Interviewer: The target is bacterial L-fuculose phosphate aldolase, with this sequence: MPVDLAPREDLIALGRLAGRRGFLWGTGGNLSVRRSEAHFLITERGTTLDQLDAQNLVLCPLRGGPGEPPEASSEIQLHRHIYQRRPDVRCIIHLSPLYTTMVSCTDLELPTDLVPETALYLGQIARVPYIQPGTDELGRAVAEALGDDRYVVIMTNHGAVTVGDSSLTAFRRMETLEFLCRMVVMARAAGLTLRGMGPEAVEALRRSVYGAGN

The starting minibinder is: MSELERARAEVEREYRRLMRLMARHDEDFQQAVLEQVELAAAARREERRERKLERLRRYLRAELEDEEEAERIYQAALRLAEAMVRLKRARQ

A model of the two together, with the target as the first chain:
């Protein structure tokens, strides 16, 4: 009788979790989940994400066109381009957490080998230049920067996008990205030099987690 | 039959009618229509629900070549959304 509620419930829970982590300010940010090969659910424009419920969600065709709901997030093209390129992506998170957004306004480098989690969850972090929010151009640039095998994009002067094969995975990446950005910013402010694990340790770690048994 | 029982029966009847009209279409299309009906029925204000239902009408016209079929499915979806709202009111 009713549709599968899991994608809808995932988005609502994700918005609340983002709020509890302090990742939300204003009405910025937008969240989506892939519903199927042909559709995704996305937050409405102007939504307070930690107060999401079903009325704040819209279903969008993956291909777009005249059936597209005008109440969908103003950044819908960003989500569409990613889903079109990446059939493995089932959840997309665009947020502007404080430290990530701060880094997006700098040329700071983000070494990912600082702790096992940053090495495992983030992969190669892509960056795109400033492109006007809400444009098709931004969506194309982000999808291209993600390519076939990346999961994290920092958008200059804007914030970040993380993707995952589940809402939990996409959120873990956003949380880990913000943790990394905070470490880098705070280390700079304190005059500390961060030392990473190094490429040999990272490779051994990834083999033990992903490649063991080949 | 109680008001609640009557409202549940109405939802079931309108759901089956809508599903029959969509029987030739794949599961993805059927689920997309049903989800949009449920999202519309979740709207707390009538004007917001009307906007969501109008979006469903446009969605159907964009996805289906047969304009008469699209309108028939839309009218069944509209009735289901209204029945779901009545059911919610009967439960309160």
């Amino acid at each position: 009788m009713p549709v599968d509620l899991a994608p809808r419930e995932d988005l609502i829970a994700l918005g609340r979790l983002a709020g509890r982590r302090g990742f939300l300010w204003g009405t910025g940010g937008n969240l989506s989940v892939r519903r199927s090969e042909a559709h995704f659910l996305i937050t409405e424009r102007g939504t307070t994400l930690d107060q999401l419920d079903a009325q704040n969600l819209v279903l969008c065709p993956l291909r777009g066109g005249p059936g597209e709901p005008p109440e969908a997030s103003s950044e819908i093209q960003l989500h569409r381009h990613i889903y079109q390129r990446r059939p493995d992506v089932r959840c997309i998170i665009h947020l502007s957490p404080l430290y990530t957004t701060m880094v997006s306004c700098t040329d700071l480098e983000l070494p990912t080998d600082l702790v096992p989690e940053t090495a495992l969850y983030l992969g190669q972090i892509a960056r795109v230049p400033y492109i006007q929010p809400g444009t098709d151009e931004l969506g194309r640039a982000v999808a291209e920067a993600l390519g076939d095998d990346r999961y994290v994009v920092i958008m200059t002067n804007h914030g970040a996008v993380t993707v995952g094969d589940s809402s939990l995975t996409a959120f873990r990446r956003m949380e880990t990205l913000e943790f990394l950005c905070r470490m880098v910013v705070m280390a700079r402010a304190a005059g500390l030099t961060l030392r990473g694990m190094g490429p040999e340790a990272v490779e051994a770690l990834r083999r033990s987690v992903y490649g063991a048994g080949n | 039959m109680s008001e609640l029982e009557r409202a549940r029966a109405e939802v079931e009847r309108e759901y089956r009618r809508l599903m029959r009209l969509m029987a030739r279409h794949d599961e993805d299309f059927q689920q997309a229509v049903l989800e949009q009906v449920e999202l519309a029925a979740a709207a707390r204000r009538e004007e917001r629900r009307e906007r969501k239902l109008e979006r469903l009408r446009r969605y159907l016209r964009a996805e289906l070549e047969d304009e008469e079929e699209a309108e028939r499915i839309y009218q069944a979806a509209l009735r289901l959304a209204e029945a779901m709202v009545r059911l919610k009111r009967a439960r309160q």

Designer: All structures and binding outcomes here are computational estimates, and none has been measured.

Interviewer: What happens with isoleucine in place of Arg48, in the binder's third helix?

Designer: The mutant is a better predicted binder and becomes the running best. Arg48 forms a salt bridge with the target's Glu44 and a hydrogen bond to the Gln55 backbone. Isoleucine gives up both but still packs against Gln55, so a compact nonpolar group may be enough here. Contacts also shift around the target's N-terminus, where binder Leu34 and Leu80 now meet Met1, which leaves the cause uncertain.

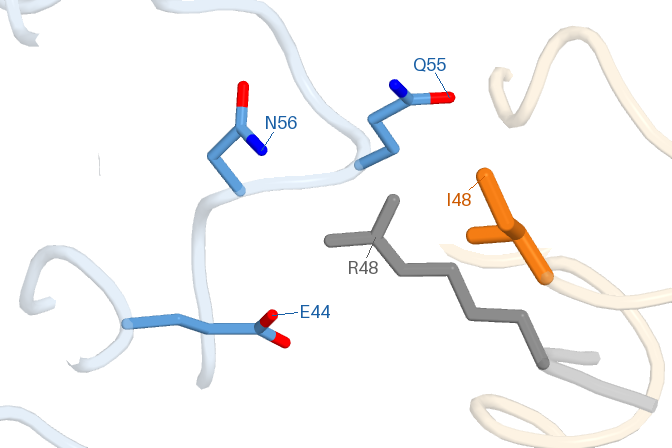
Isoleucine (orange) in place of binder Arg48 (gray), with target Glu44, Gln55 and Asn56 in blue. Only one of the repeated predictions is pictured each time, with dashes for its possible hydrogen bonds; the text counts only contacts that most of the models share.

Interviewer: And histidine in place of Tyr59, further along that helix?

Designer: That is predicted to be very damaging, so tyrosine stays. Tyr59 hydrogen-bonds to the target's His39 and packs against both His39 and Pro61, whereas histidine only grazes His39. The shorter side chain probably cannot reach far enough to do either job.

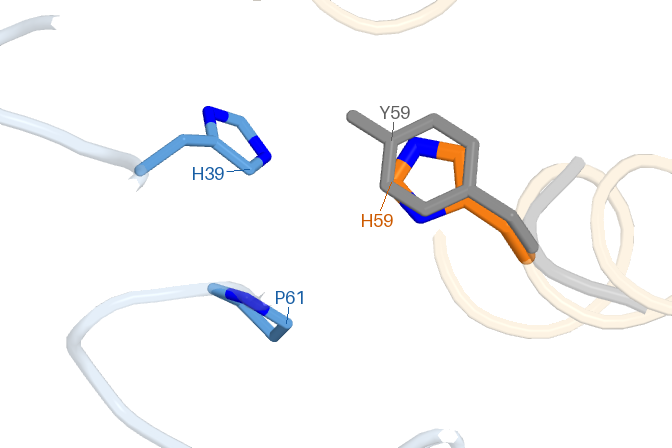
Histidine in place of binder Tyr59, with target His39 and Pro61.

Interviewer: How about serine in place of Glu38, in the second helix?

Designer: By the model, this mutant is more likely to bind, and it takes over as the running best. Glu38 lies against the target's Met1 and Leu5 and pairs with Arg8. Serine packs on Val3 and hydrogen-bonds to Arg8. Meanwhile binder Glu35 gains a salt bridge to Arg8, and Asp28 gains hydrogen bonds to target Ser36 and His39. A small, neutral residue may fit better while freeing Arg8 for Glu35.

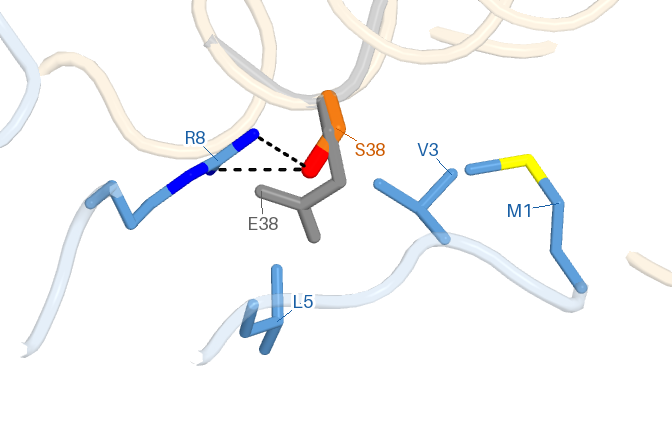
Serine in place of binder Glu38, with target Met1, Val3, Leu5 and Arg8.

Interviewer: What does leucine in place of Tyr15 do, in the first helix?

Designer: It is predicted to be tolerated, without a gain, so the running best stands. Leucine covers the target's Met1 and Pro2 as tyrosine does, which suggests the aromatic ring and hydroxyl are dispensable.

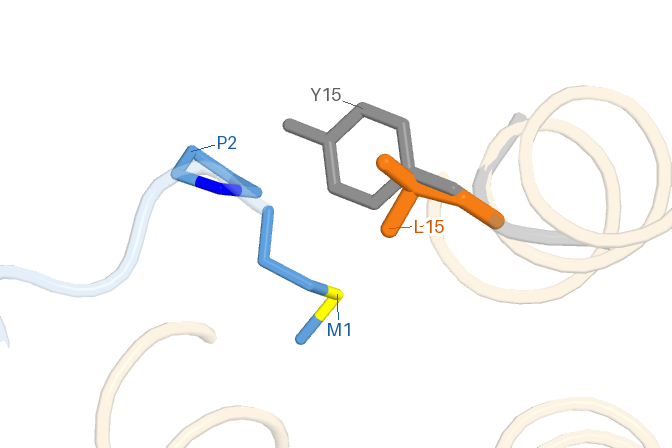
Leucine in place of binder Tyr15, with target Met1 and Pro2.

Interviewer: And valine in place of Tyr15?

Designer: Expected binding is about the same, and tyrosine is retained. The shorter valine touches target Pro2 but misses Met1. With either replacement, binder Ser38 also loses its packing on Val3, apparently at little cost.

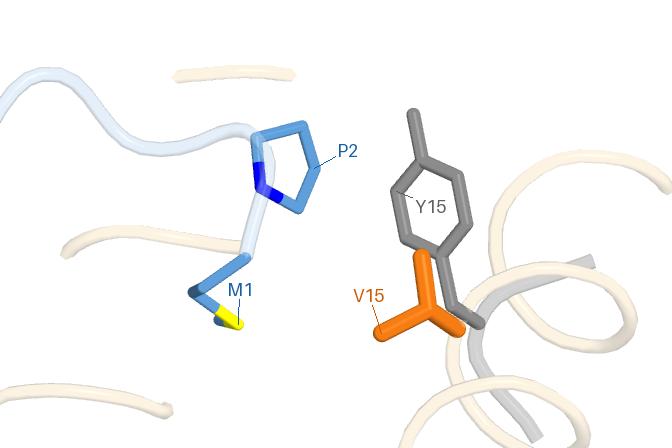
Valine in place of binder Tyr15, with target Met1 and Pro2.

Interviewer: What about aspartate in place of Arg44, in the loop between the second and third helices?

Designer: The model finds it about as likely to bind, and it is not adopted. Arginine's salt bridge with the target's Asp53 gives way to two negative charges close together, while the residue's backbone hydrogen-bonds to Gln55. That bond may offset the repulsion, or the charge pair may simply matter little.

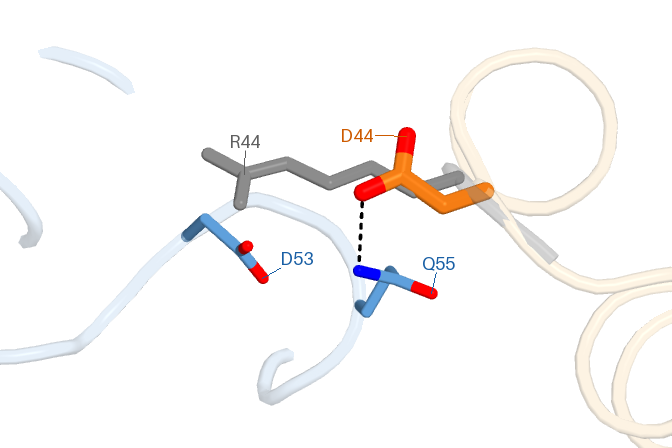
Aspartate in place of binder Arg44, with target Asp53 and Gln55.

Interviewer: How does tryptophan in place of Arg55 fare, in the third helix?

Designer: It makes a poorer predicted binder and is dropped. Like arginine, it packs on the target's Pro69 and hydrogen-bonds to the Gly67 backbone, and it also reaches Leu59. However, binder Asp28 loses its hydrogen bond to His39, and binder Lys52 its salt bridge to Glu44. The bulky ring may disturb the wider fit, despite some added packing elsewhere.

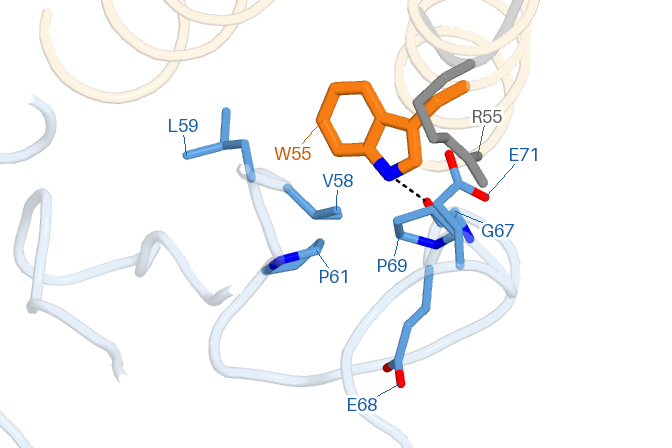
Tryptophan in place of binder Arg55, with nearby target residues including Leu59, Gly67 and Pro69.

Interviewer: And asparagine in place of Arg55?

Designer: This mutant is expected to be a stronger binder, making it the running best. Asparagine keeps the Pro69 contact and exchanges the hydrogen bond to Gly67 for one to target Glu71. Binder Arg51 now packs on Glu71 and Arg58 on Pro66, and the Arg44 backbone bonds to Gln55. A short polar side chain plausibly lets the helix settle against this proline-rich target loop.

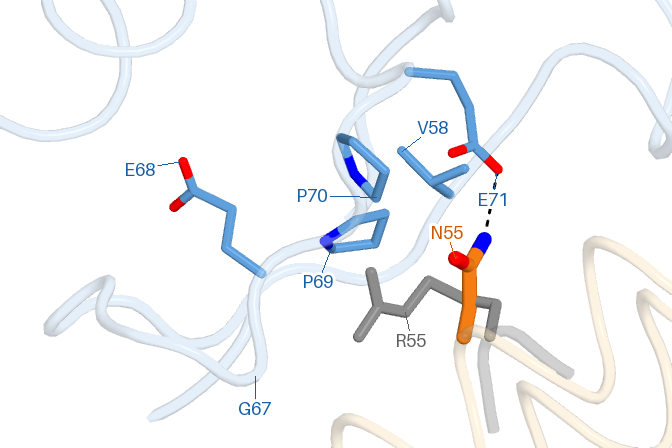
Asparagine in place of binder Arg55, with nearby target residues including Gly67, Pro69 and Glu71.

Interviewer: What comes of leucine in place of Gln36, in the second helix?

Designer: Predicted binding hardly moves, so glutamine remains. Both side chains rest on the target's Leu59. Leucine looks like a natural partner for it, but binder Leu39 loses contact with target Leu57, which may cancel any benefit.

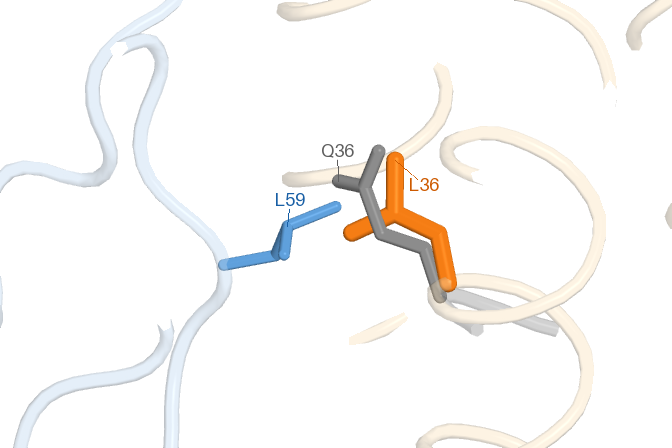
Leucine in place of binder Gln36, with target Leu59.

Interviewer: And leucine in place of Phe29, earlier in that helix?

Designer: The mutation is predicted to be neutral and is left out. Neither residue touches the target consistently, so this exchange of hydrophobic side chains probably has little bearing on the interface.

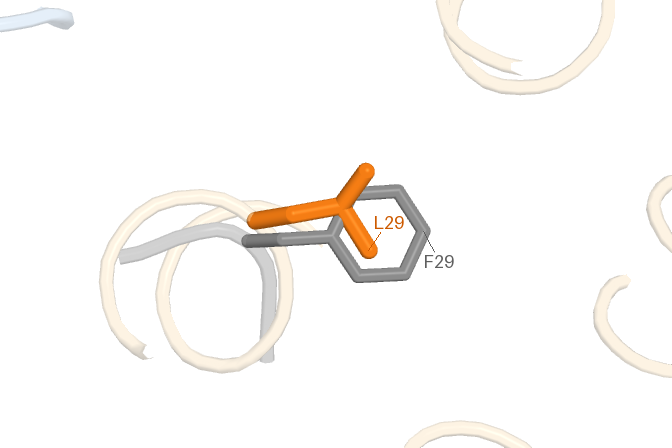
Leucine in place of binder Phe29, with no target residue close enough to be drawn.

Interviewer: What about threonine in place of Ser38?

Designer: It is an equally good predicted binder, or nearly so, and serine stays. Threonine preserves the packing on target Val3 and the hydrogen bond to Arg8. The small hydroxyl-bearing side chain seems to be what counts, with room for an extra methyl group.

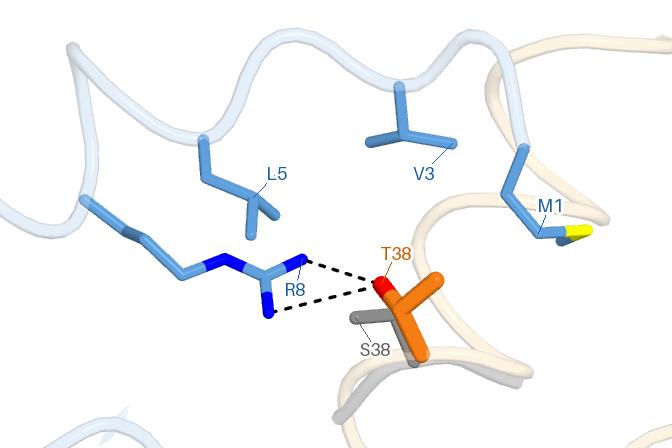
Threonine in place of binder Ser38, with target Met1, Val3, Leu5 and Arg8.

Interviewer: How does glutamate in place of the binder's Arg8 do, in the first helix?

Designer: The charge reversal is predicted to be tolerated, leaving the running best as it is. Neither side chain has a lasting contact with the target, which probably explains the indifference.

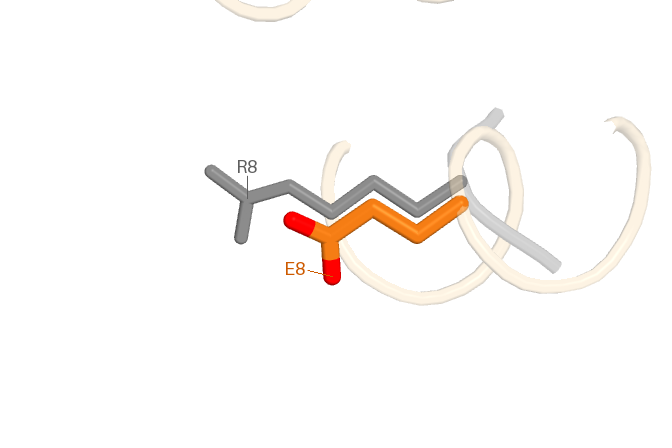
Glutamate in place of binder Arg8, with no target residue close enough to be drawn.

Interviewer: And lysine in place of Asp28, in the second helix?

Designer: Expected binding strength is little changed, and lysine is not kept. In the running best, Asp28 now only brushes the target's Ser36, Ala38 and His39. Lysine packs against Ser36 and Glu37 and forms a salt bridge with Glu37. Those new contacts bring no evident benefit, and the structure does not show why.

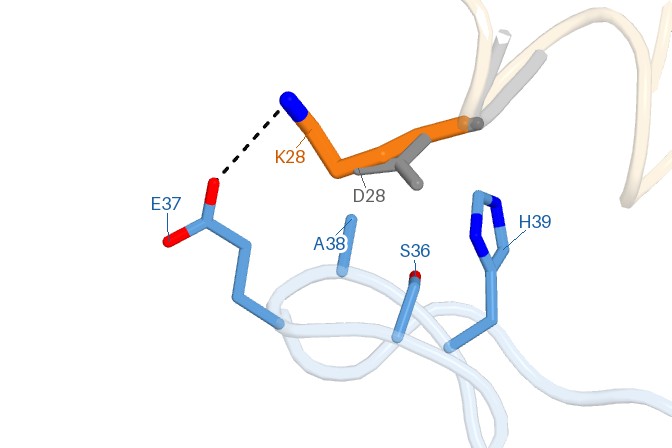
Lysine in place of binder Asp28, with target Ser36, Glu37, Ala38 and His39.

Interviewer: What happens with aspartate in place of Gln31, a turn further on?

Designer: By the model, binding is neither more nor less likely, so Gln31 stays. Glutamine skims the target's Pro2 and Val3, and the shorter aspartate makes no consistent contact. There seems to be little to lose here.

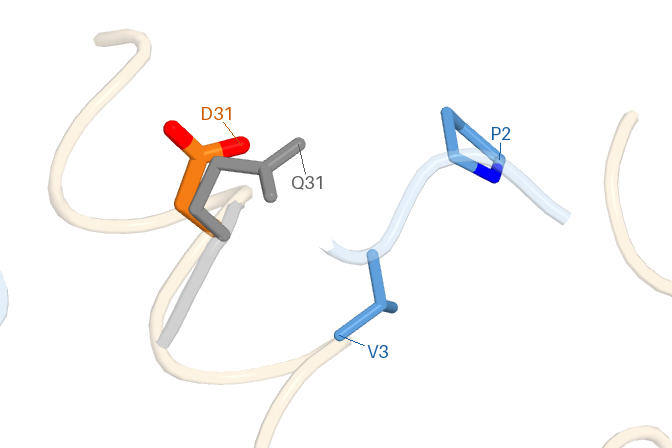
Aspartate in place of binder Gln31, with target Pro2 and Val3.

Interviewer: And tyrosine in place of Arg44, back in the loop?

Designer: Predicted binding stays about level, and arginine is retained. Tyrosine packs against the target's Gln55 but lacks both the salt bridge to Asp53 and the backbone hydrogen bond to Gln55. Since positive, negative and aromatic side chains fare alike, that salt bridge appears optional.

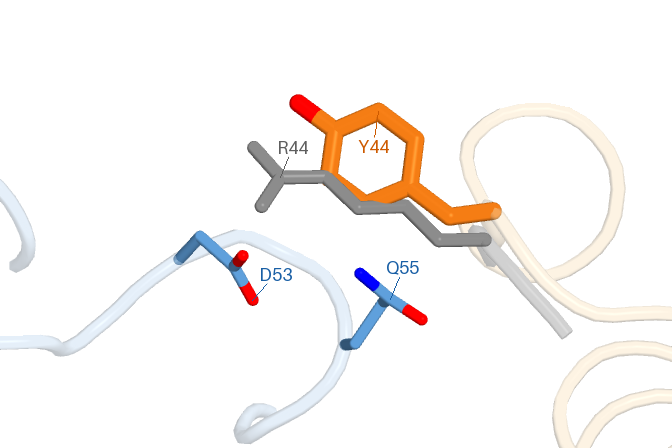
Tyrosine in place of binder Arg44, with target Asp53 and Gln55.

Interviewer: Which design comes out best overall?

Designer: The one carrying isoleucine in place of Arg48, serine in place of Glu38 and asparagine in place of Arg55. It is a far better predicted binder than the start, with a confidently modelled interface.

Its sequence is: MSELERARAEVEREYRRLMRLMARHDEDFQQAVLEQVSLAAAARREEIRERKLENLRRYLRAELEDEEEAERIYQAALRLAEAMVRLKRARQ

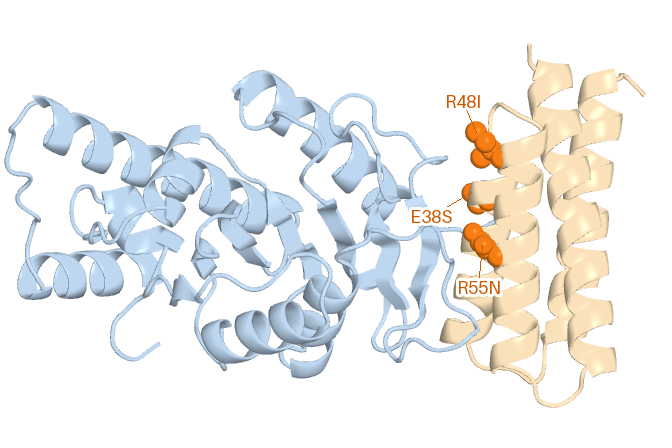
The final complex, with the target in pale blue, the binder in pale orange and the side chains that differ from the start as orange spheres.

Interviewer: What does this target want from a binder?

Designer: The predictions favor an interface carried mainly by the binder's second and third helices. They favor tyrosine at binder position 59, reaching target His39, and a small hydroxyl-bearing residue at 38, beside Val3 and Arg8. At 48 they prefer nonpolar isoleucine to arginine against Gln55, and at 55 a short polar residue that meets Pro69 and hydrogen-bonds to Glu71.

Around these, binder Glu35 pairs with target Arg8 and Arg35, binder Arg51 and Lys52 pair with target Glu44, and binder Leu39 packs on Ala54 and Leu57, though none of these positions is tested by mutation. Binder positions 8, 15, 28, 29, 31, 36 and 44 accept the replacements tried.

The predictions argue against histidine at 59, the bulk of tryptophan at 55 and a return to glutamate at 38. They also caution against choosing a side chain for its salt bridge alone, since on this surface a shorter, uncharged residue is repeatedly the better predicted fit.